Client: A loop arginine, the only arginine in the site, stands out among the leucines on this face of bacterial FbpC, the Fe(3+) ions import ATP-binding protein. I have a 70-residue minibinder designed against it.

The target sequence is: MNHTIEVKNVYKSFKNIEVLHDVSLQADKGSICGIIGRNGSGKTVLFKCICGFLQTDRGEIQIEGKAVGRDKSTLSNLGIIIESPGFLRHYSGYKNLGFLMGLNGKPDREKINDVLDLVGLAEQKNKKVGKYSMGMRQRLGIAQAIMEDQNILILDEPMNGLDNQGVEDMRQLLLKLKEKGNTILLASHNQEDIRQLCDSVYEMDLGRIQRK

The starting binder is: MSPDEAIREVLRAAAERSGRTGLRQFLVYLLSDGEVRERLEELVEEIARRKGVESALREFARAFRRRFER

Predicted complex (target, then binder):
């Protein structure tokens, strides 16, 4: 099996409070791997470790065979939503995506318009993000996560803030990305999202993980 | 923890783990992490009033690299 993401016996504590205890999981190439669990179970801390934002105390994490922490290139291959998406509130969604894309080179106007259309923000692209609803900010967060054709997506509660049609639209988008070969690791508390989307499921409770 | 202390701690973590090629993802993380976001937005907008937002983000990225490459 080709495991795009491998988490091997990971531990993490903050000031002697253990948050992750012996956490292992694998996400297969081209699959959607779901993590369910209550807030405070450790899902977000695990995602921060996978992205390399937090250093593990023990264990190892690999992305496409490269060890997170030792190989500093693992982060640039990831499309990420961790916690709530944040943007420059006085600028439009279009301008925000342009600014972020511009850090890596020349912004691609057509690509930005395509991804905004894909997430259902085409008609609001020139509206300032400070005036976006929670659902519109979430859609913009997904647009920035996929706009540079990242093959690996790390999505923490990507459906938050979306109405019923928005949730269905997002489910279809994630399934299309999987069909194109993307590997998706997502956290959700909504079991219907897990049932409809995920090829594999892990449950996290009190810093421990179990395959379901 | 003060906003400036939180920013320093996050920048230290970034230097240890992300390298130069992950700056966009790290800025996305910084802007989404609630504790430091407002302060970071203020710093970016202060520069942007004089130089435009693209220049401000590049200047912040350049300053970040200088701080953690030496």
């Amino acid at each position: 099996m080709n495991h795009t993401i491998e988490v091997k016996n990971v531990y993490k504590s903050f000031k002697n409070i253990e948050v992750l205890h012996d956490v292992s999981l694998q996400a297969d190439k081209g699959s959607i791997c779901g993590i369910i669990g209550r807030n405070g179970s450790g899902k977000t801390v695990l995602f921060k470790c996978i992205c390399g934002f937090l250093q593990t105390d023990r264990g190892e994490i690999q992305i496409e065979g490269k060890a997170v922490g030792r190989d500093k290139s693992t982060l640039s291959n990831l499309g990420i939503i961790i916690e709530s998406p944040g943007f420059l509130r006085h600028y439009s969604g279009y301008k925000n995506l342009g600014f972020l894309m511009g850090l890596n080179g020349k912004p691609d106007r057509e690509k930005i318009n395509d991804v905004l259309d894909l997430v259902g923000l085409a008609e609001q692209k020139n509206k300032k993000v400070g005036k976006y609803s929670m659902g519109m900010r979430q859609r913009l967060g997904i647009a920035q996560a996929i706009m540079e054709d990242q093959n690996i997506l790390i999505l923490d509660e990507p459906m938050n803030g979306l109405d019923n049609q928005g949730v269905e639209d997002m489910r279809q988008l994630l399934l299309k990305l999987k069909e194109k070969g993307n590997t998706i690791l997502l956290a959700s508390h909504n079991q219907e999202d897990i049932r409809q989307l995920c090829d594999s499921v892990y449950e996290m409770d009190l810093g421990r993980i179990q395959r379901k | 923890m003060s906003p400036d202390e939180a920013i320093r701690e996050v920048l230290r973590a970034a230097a240890e783990r992300s390298g130069r090629t992950g700056l966009r993802q790290f800025l996305v993380y910084l802007l989404s992490d609630g504790e430091v976001r407002e302060r970071l937005e203020e710093l970016v907008e202060e520069i942007a009033r004089r130089k435009g937002v693209e220049s401000a983000l590049r200047e912040f990225a350049r300053a970040f690299r200088r701080r953690f490459e030496r």

Consultant: That arginine is the target's R89. The binder's second helix lies across target L100, L103 and Q144, while its third meets L88. Every structure and binding outcome we discuss comes from computation, not measurement.

Client: What does S32Q do? The binder's S32, in helix 2, only grazes target I82, E83, S84 and G86.

Consultant: Predicted binding is essentially unchanged, so the starting binder remains the working design. Q32 hydrogen-bonds to the backbone of target I82 and S84 and rests against S84 and P85. Those bonds may only repay the cost of displacing water.

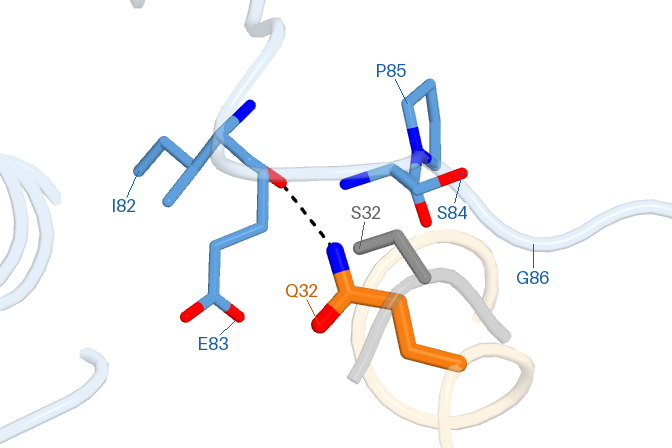
S32Q beside target I82 to G86, with the old side chain in gray, the new one in orange and target residues in blue. The close-ups each come from a single predicted structure, whose polar contacts are dashed; some don't hold up in repeat predictions, and the text doesn't count them.

Client: And L31R? This helix 2 leucine sits against target G86.

Consultant: It is expected to reduce affinity, and L31 stays. The mutant cannot be placed reliably, but a long, charged side chain probably fits poorly against the backbone that a glycine leaves exposed.

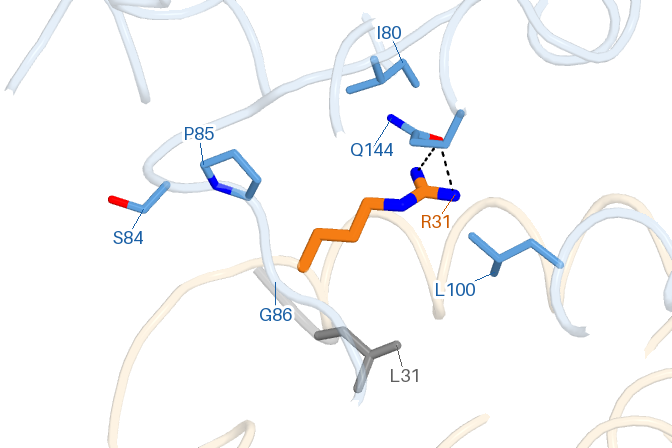
L31R among target I80, S84, P85, G86, L100 and Q144.

Client: Suppose we pair R8I in helix 1 with L23D in the loop after it. Neither original residue keeps a contact with the target.

Consultant: Predicted binding is improved, and both join the working design. I8 has no consistent contact, D23 just brushes target L75 and N104, and binder Q25 loses its packing against L75. These contacts explain neither the gain nor which replacement supplies it.

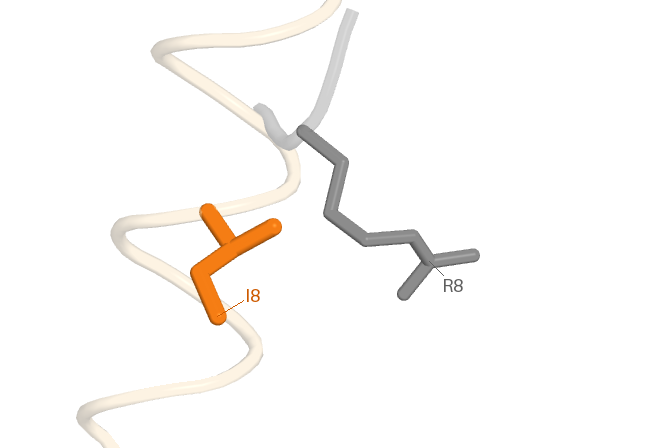
R8I, with the old binder overlaid on the new pose and no target residue near enough to draw.

Client: What about L57W in helix 4? L57 meets target F99 in the starting binder but has no stable partner in the working design.

Consultant: Predicted binding is reduced, so we keep leucine. No dependable pose emerges; the bulky ring might disturb how the binder's helices fit together.

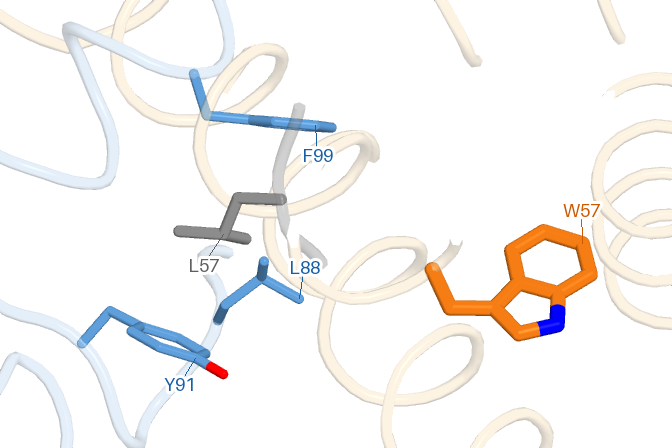
L57W overlaid on the earlier design's pose, near target L88, Y91 and F99.

Client: Take E41H with E69Q. Binder E41, in helix 3, lies against target L88 and R89, with a salt bridge to R89 and a hydrogen bond to its backbone. E69, in the binder's tail, has no regular contact.

Consultant: This pair is expected to reduce affinity sharply and is dropped. Its placement is uncertain. I suspect the loss of E41, since a mostly neutral histidine cannot match a carboxylate's attraction to arginine, but the mutant doesn't separate the replacements.

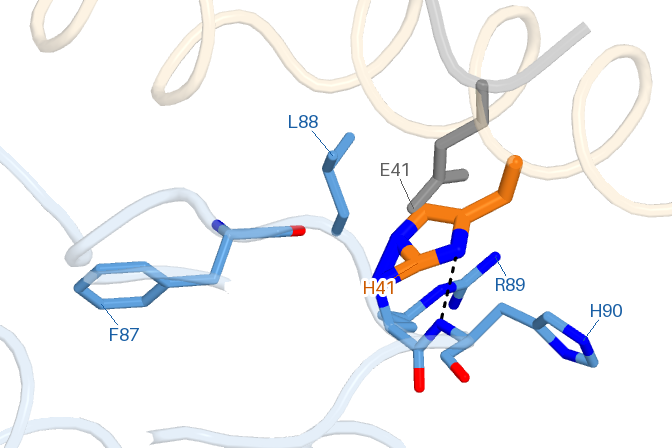
E41H beside target F87, L88, R89 and H90.

Client: How does L31T fare, again replacing the leucine against target G86?

Consultant: Predicted binding is reduced, with no trustworthy pose, and L31 is retained. As both a long charged residue and a short polar one do worse, leucine's shape and nonpolar surface seem to suit this spot.

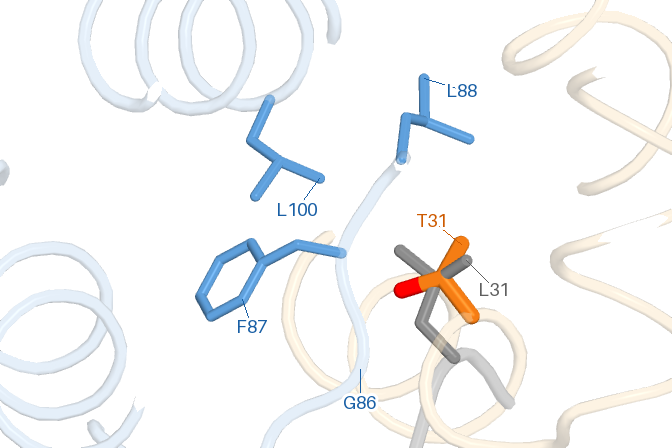
L31T with target G86, F87, L88 and L100.

Client: What of R20Q? That binder loop arginine lightly touches target G52 and K72.

Consultant: It is expected to enhance affinity and is carried forward. Q20 makes the same faint contacts, and binder Q25 regains its packing against target L75. Removing a positive charge near K72 plausibly eases repulsion.

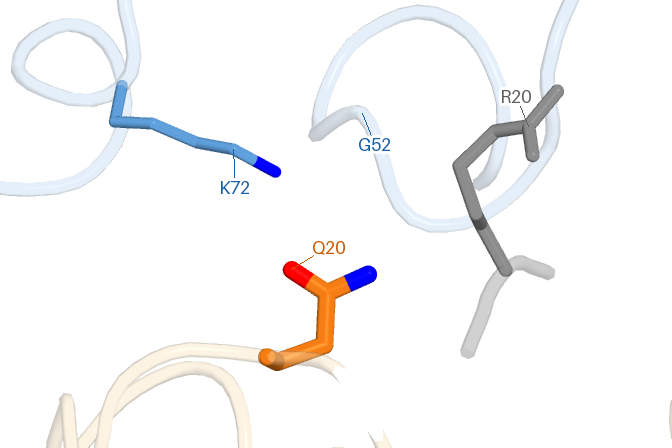
R20Q near target G52 and K72, with the old binder overlaid on the new pose.

Client: Consider G22L with R24S. Binder G22, in the loop, skims target L103. R24, in helix 2, leans on target L100, L103 and E148 and forms a salt bridge with E148.

Consultant: Predicted binding is greatly reduced, and neither is kept. L22 still only skims L103, while S24 touches L100 and hydrogen-bonds to target N104 and E148. The binder shifts, its D4 leaving target K95 and F99 for L88, H90 and Y91. The cause could be losing glycine's flexibility in the loop, shortening residue 24, or both.

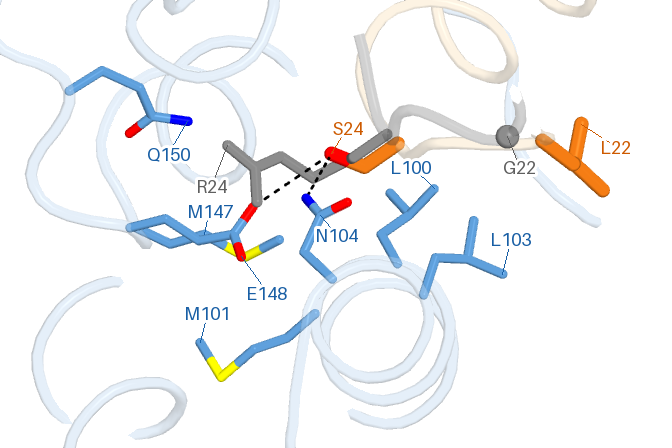
R24S and G22L with target residues including L100, L103, N104 and E148.

Client: And L27M, V44A and F68L together? Binder L27, in helix 2, contacts target L100 and L103. V44, in helix 3, meets target Y91, while F68, in helix 4, has no lasting contact.

Consultant: The combination is expected to reduce affinity, so the working design stands. M27 touches only L103, A44 loses Y91, and binder I8 and R12 let go of L103, though contacts appear elsewhere. Thinner hydrophobic packing is a likely cause, but no single replacement can be blamed.

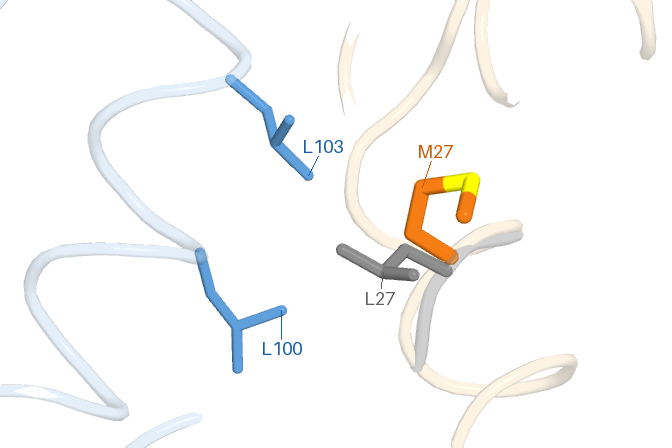
L27M beside target L100 and L103.

Client: What happens with Q25E, L31F and R37D? Binder Q25, in helix 2, touches target L75 and hydrogen-bonds to the backbone of L75 and L78. L31 covers target G86, and R37, in helix 3, lies along G86, F87 and the like-charged R89.

Consultant: Predicted binding is reduced by a wide margin, and all three are discarded. Without a reliable pose I can only infer why. Glutamate cannot donate hydrogen bonds to backbone carbonyls as an amide can, phenylalanine may crowd G86, and aspartate may give up R37's packing despite its more suitable charge.

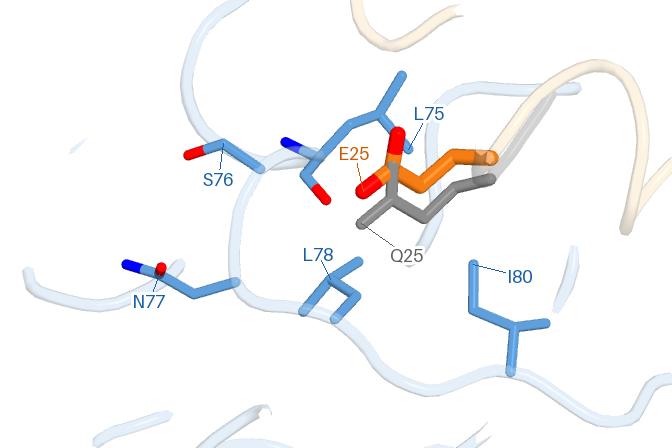
Q25E with target L75, S76, N77, L78 and I80.

Client: How about Q25N with L27M? Q25 has those backbone bonds to target L75 and L78, and L27 sits on target L100 and L103.

Consultant: Predicted binding is greatly improved, and both enter the working design. N25 keeps the bond to L78 and meets target I80, while M27 spans target F99, L100 and L103. The pose shifts, giving binder R24 hydrogen bonds with target L78 and N104, though helix 1 loses some contacts. The shorter amide may let helix 2 settle more snugly. Since L27M also appears in a mutant that fares worse, Q25N is the tempting explanation, but the credit belongs to the pair.

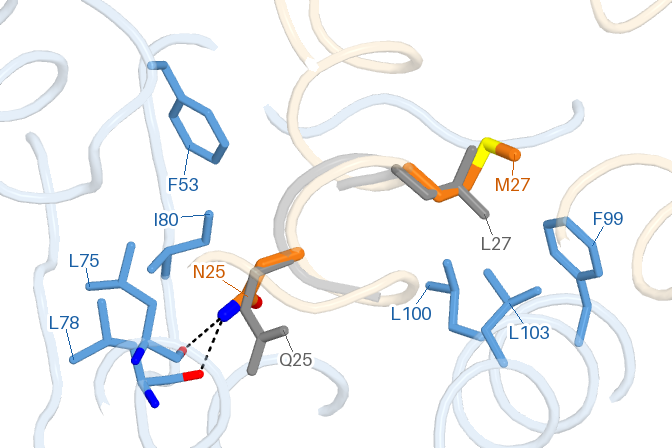
Q25N and L27M among target F53, L75, L78, I80, F99, L100 and L103.

Client: What do Q20N, M27K and R65K do? Binder Q20 now has no steady partner, and M27 covers target F99, L100 and L103. R65, in helix 4, touches L103 and hydrogen-bonds to the backbone of target G102.

Consultant: They are expected to reduce affinity severely, and none is adopted. K27 retains only L103, neither N20 nor K65 holds a contact, and the binder moves. A charge on that hydrophobic patch is probably costly, and losing R65's contacts may add to it.

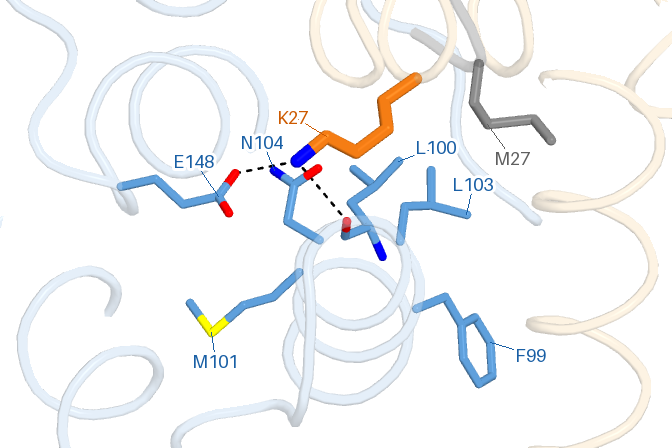
M27K with target residues including F99, L100, L103 and E148.

Client: And E69R alone, at the tail position with no regular target contact?

Consultant: Predicted binding is about unchanged, so the working design keeps E69. R69 finds no partner either, which may be why reversing the charge matters little, although binder V44 slips off target L88.

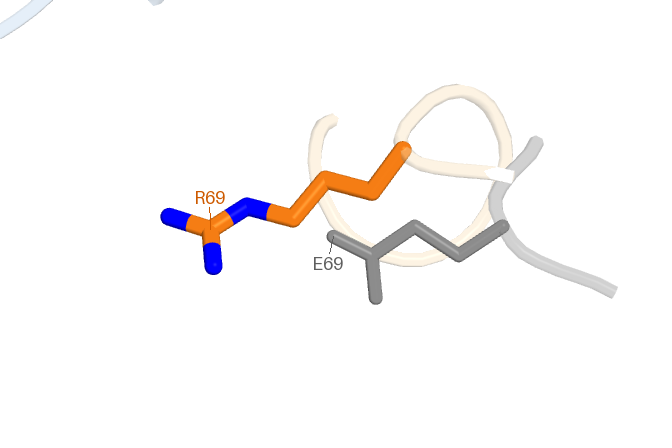
E69R, with the old binder overlaid on the new pose and no target residue within drawing range.

Client: Suppose we combine R17Q, R24E and F64M. Binder R17, in helix 1, grazes target G52 to Q55, and F64, in helix 4, touches target L103. R24 hydrogen-bonds with target S76, L78 and N104, lies against L100 and Q150, and pairs with E148.

Consultant: Predicted binding is roughly unchanged, and the mutant is set aside. Q17 and M64 make no consistent contact. E24 keeps L100 and hydrogen-bonds to N104, but sits near the negative E148. The pose shifts and binder D4 regains target K95 and F99, perhaps compensating. So the salt bridge to E148 looks dispensable, at least here.

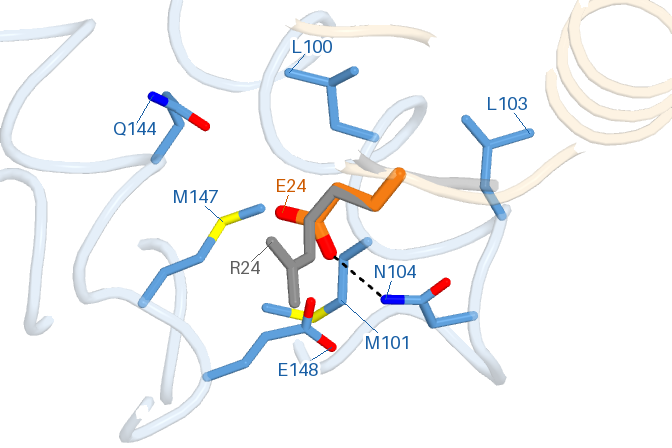
R24E with target residues including L100, N104, Q144 and E148.

Client: What about S18A, R67Y and E69R? Binder S18, in helix 1, rests on target F53. R67, in helix 4, and E69 have no stable contacts.

Consultant: This mutant is expected to enhance affinity and becomes the working design. None of the new side chains holds a target contact. The binder shifts, restoring D4's contacts with target K95 and F99, while M27 leaves F99. Alanine may stabilize helix 1, but the contacts give no clear explanation. E69R alone makes little difference, which points toward the other replacements or the combination.

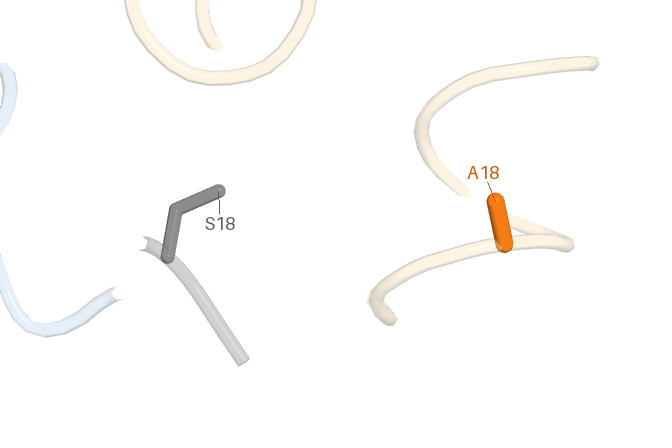
S18A, with the old binder overlaid on the new pose and no target residue close enough to show.

Client: Which design comes out best overall?

Consultant: That one, carrying R8I, S18A, R20Q, L23D, Q25N, L27M, R67Y and E69R. Its predicted binding is greatly improved over the start, and its interface is modelled with confidence.

Its sequence is: MSPDEAIIEVLRAAAERAGQTGDRNFMVYLLSDGEVRERLEELVEEIARRKGVESALREFARAFRRYFRR

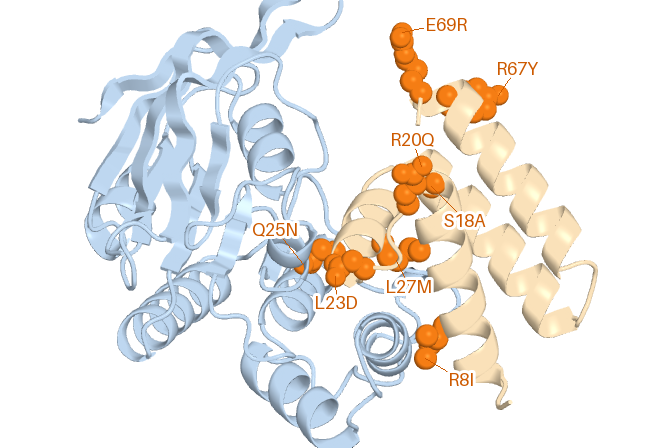
The whole final complex, with the target in pale blue, the binder in pale orange and side chains that differ from the start as orange spheres.

Client: So what does this target want from a binder?

Consultant: The predictions favor nonpolar cover for target F99, L100 and L103, supplied by binder I7, I8, M27 and V28, with I7 and V44 against target Y91. Binder F26 and Y29 meet target F53, though neither is varied. At binder position 25 they favor a short amide that bonds to the backbone of target L75 and L78, alongside methionine at 27. At 31, leucine against target G86 does better than arginine or threonine.

Around that core they favor acidic binder residues facing the target's basic ones: E38 and E41 at R89, and D4 at K95. Neutral glutamine is preferred to arginine at binder position 20, while R24 pairs with target E148 but appears replaceable in some settings. Judging only from combined replacements, they disfavor a charge at binder position 25 or 27, losing E41, shrinking V44, and pairing G22L with R24S. Extra hydrogen bonds alone, as with S32Q, need not improve predicted binding.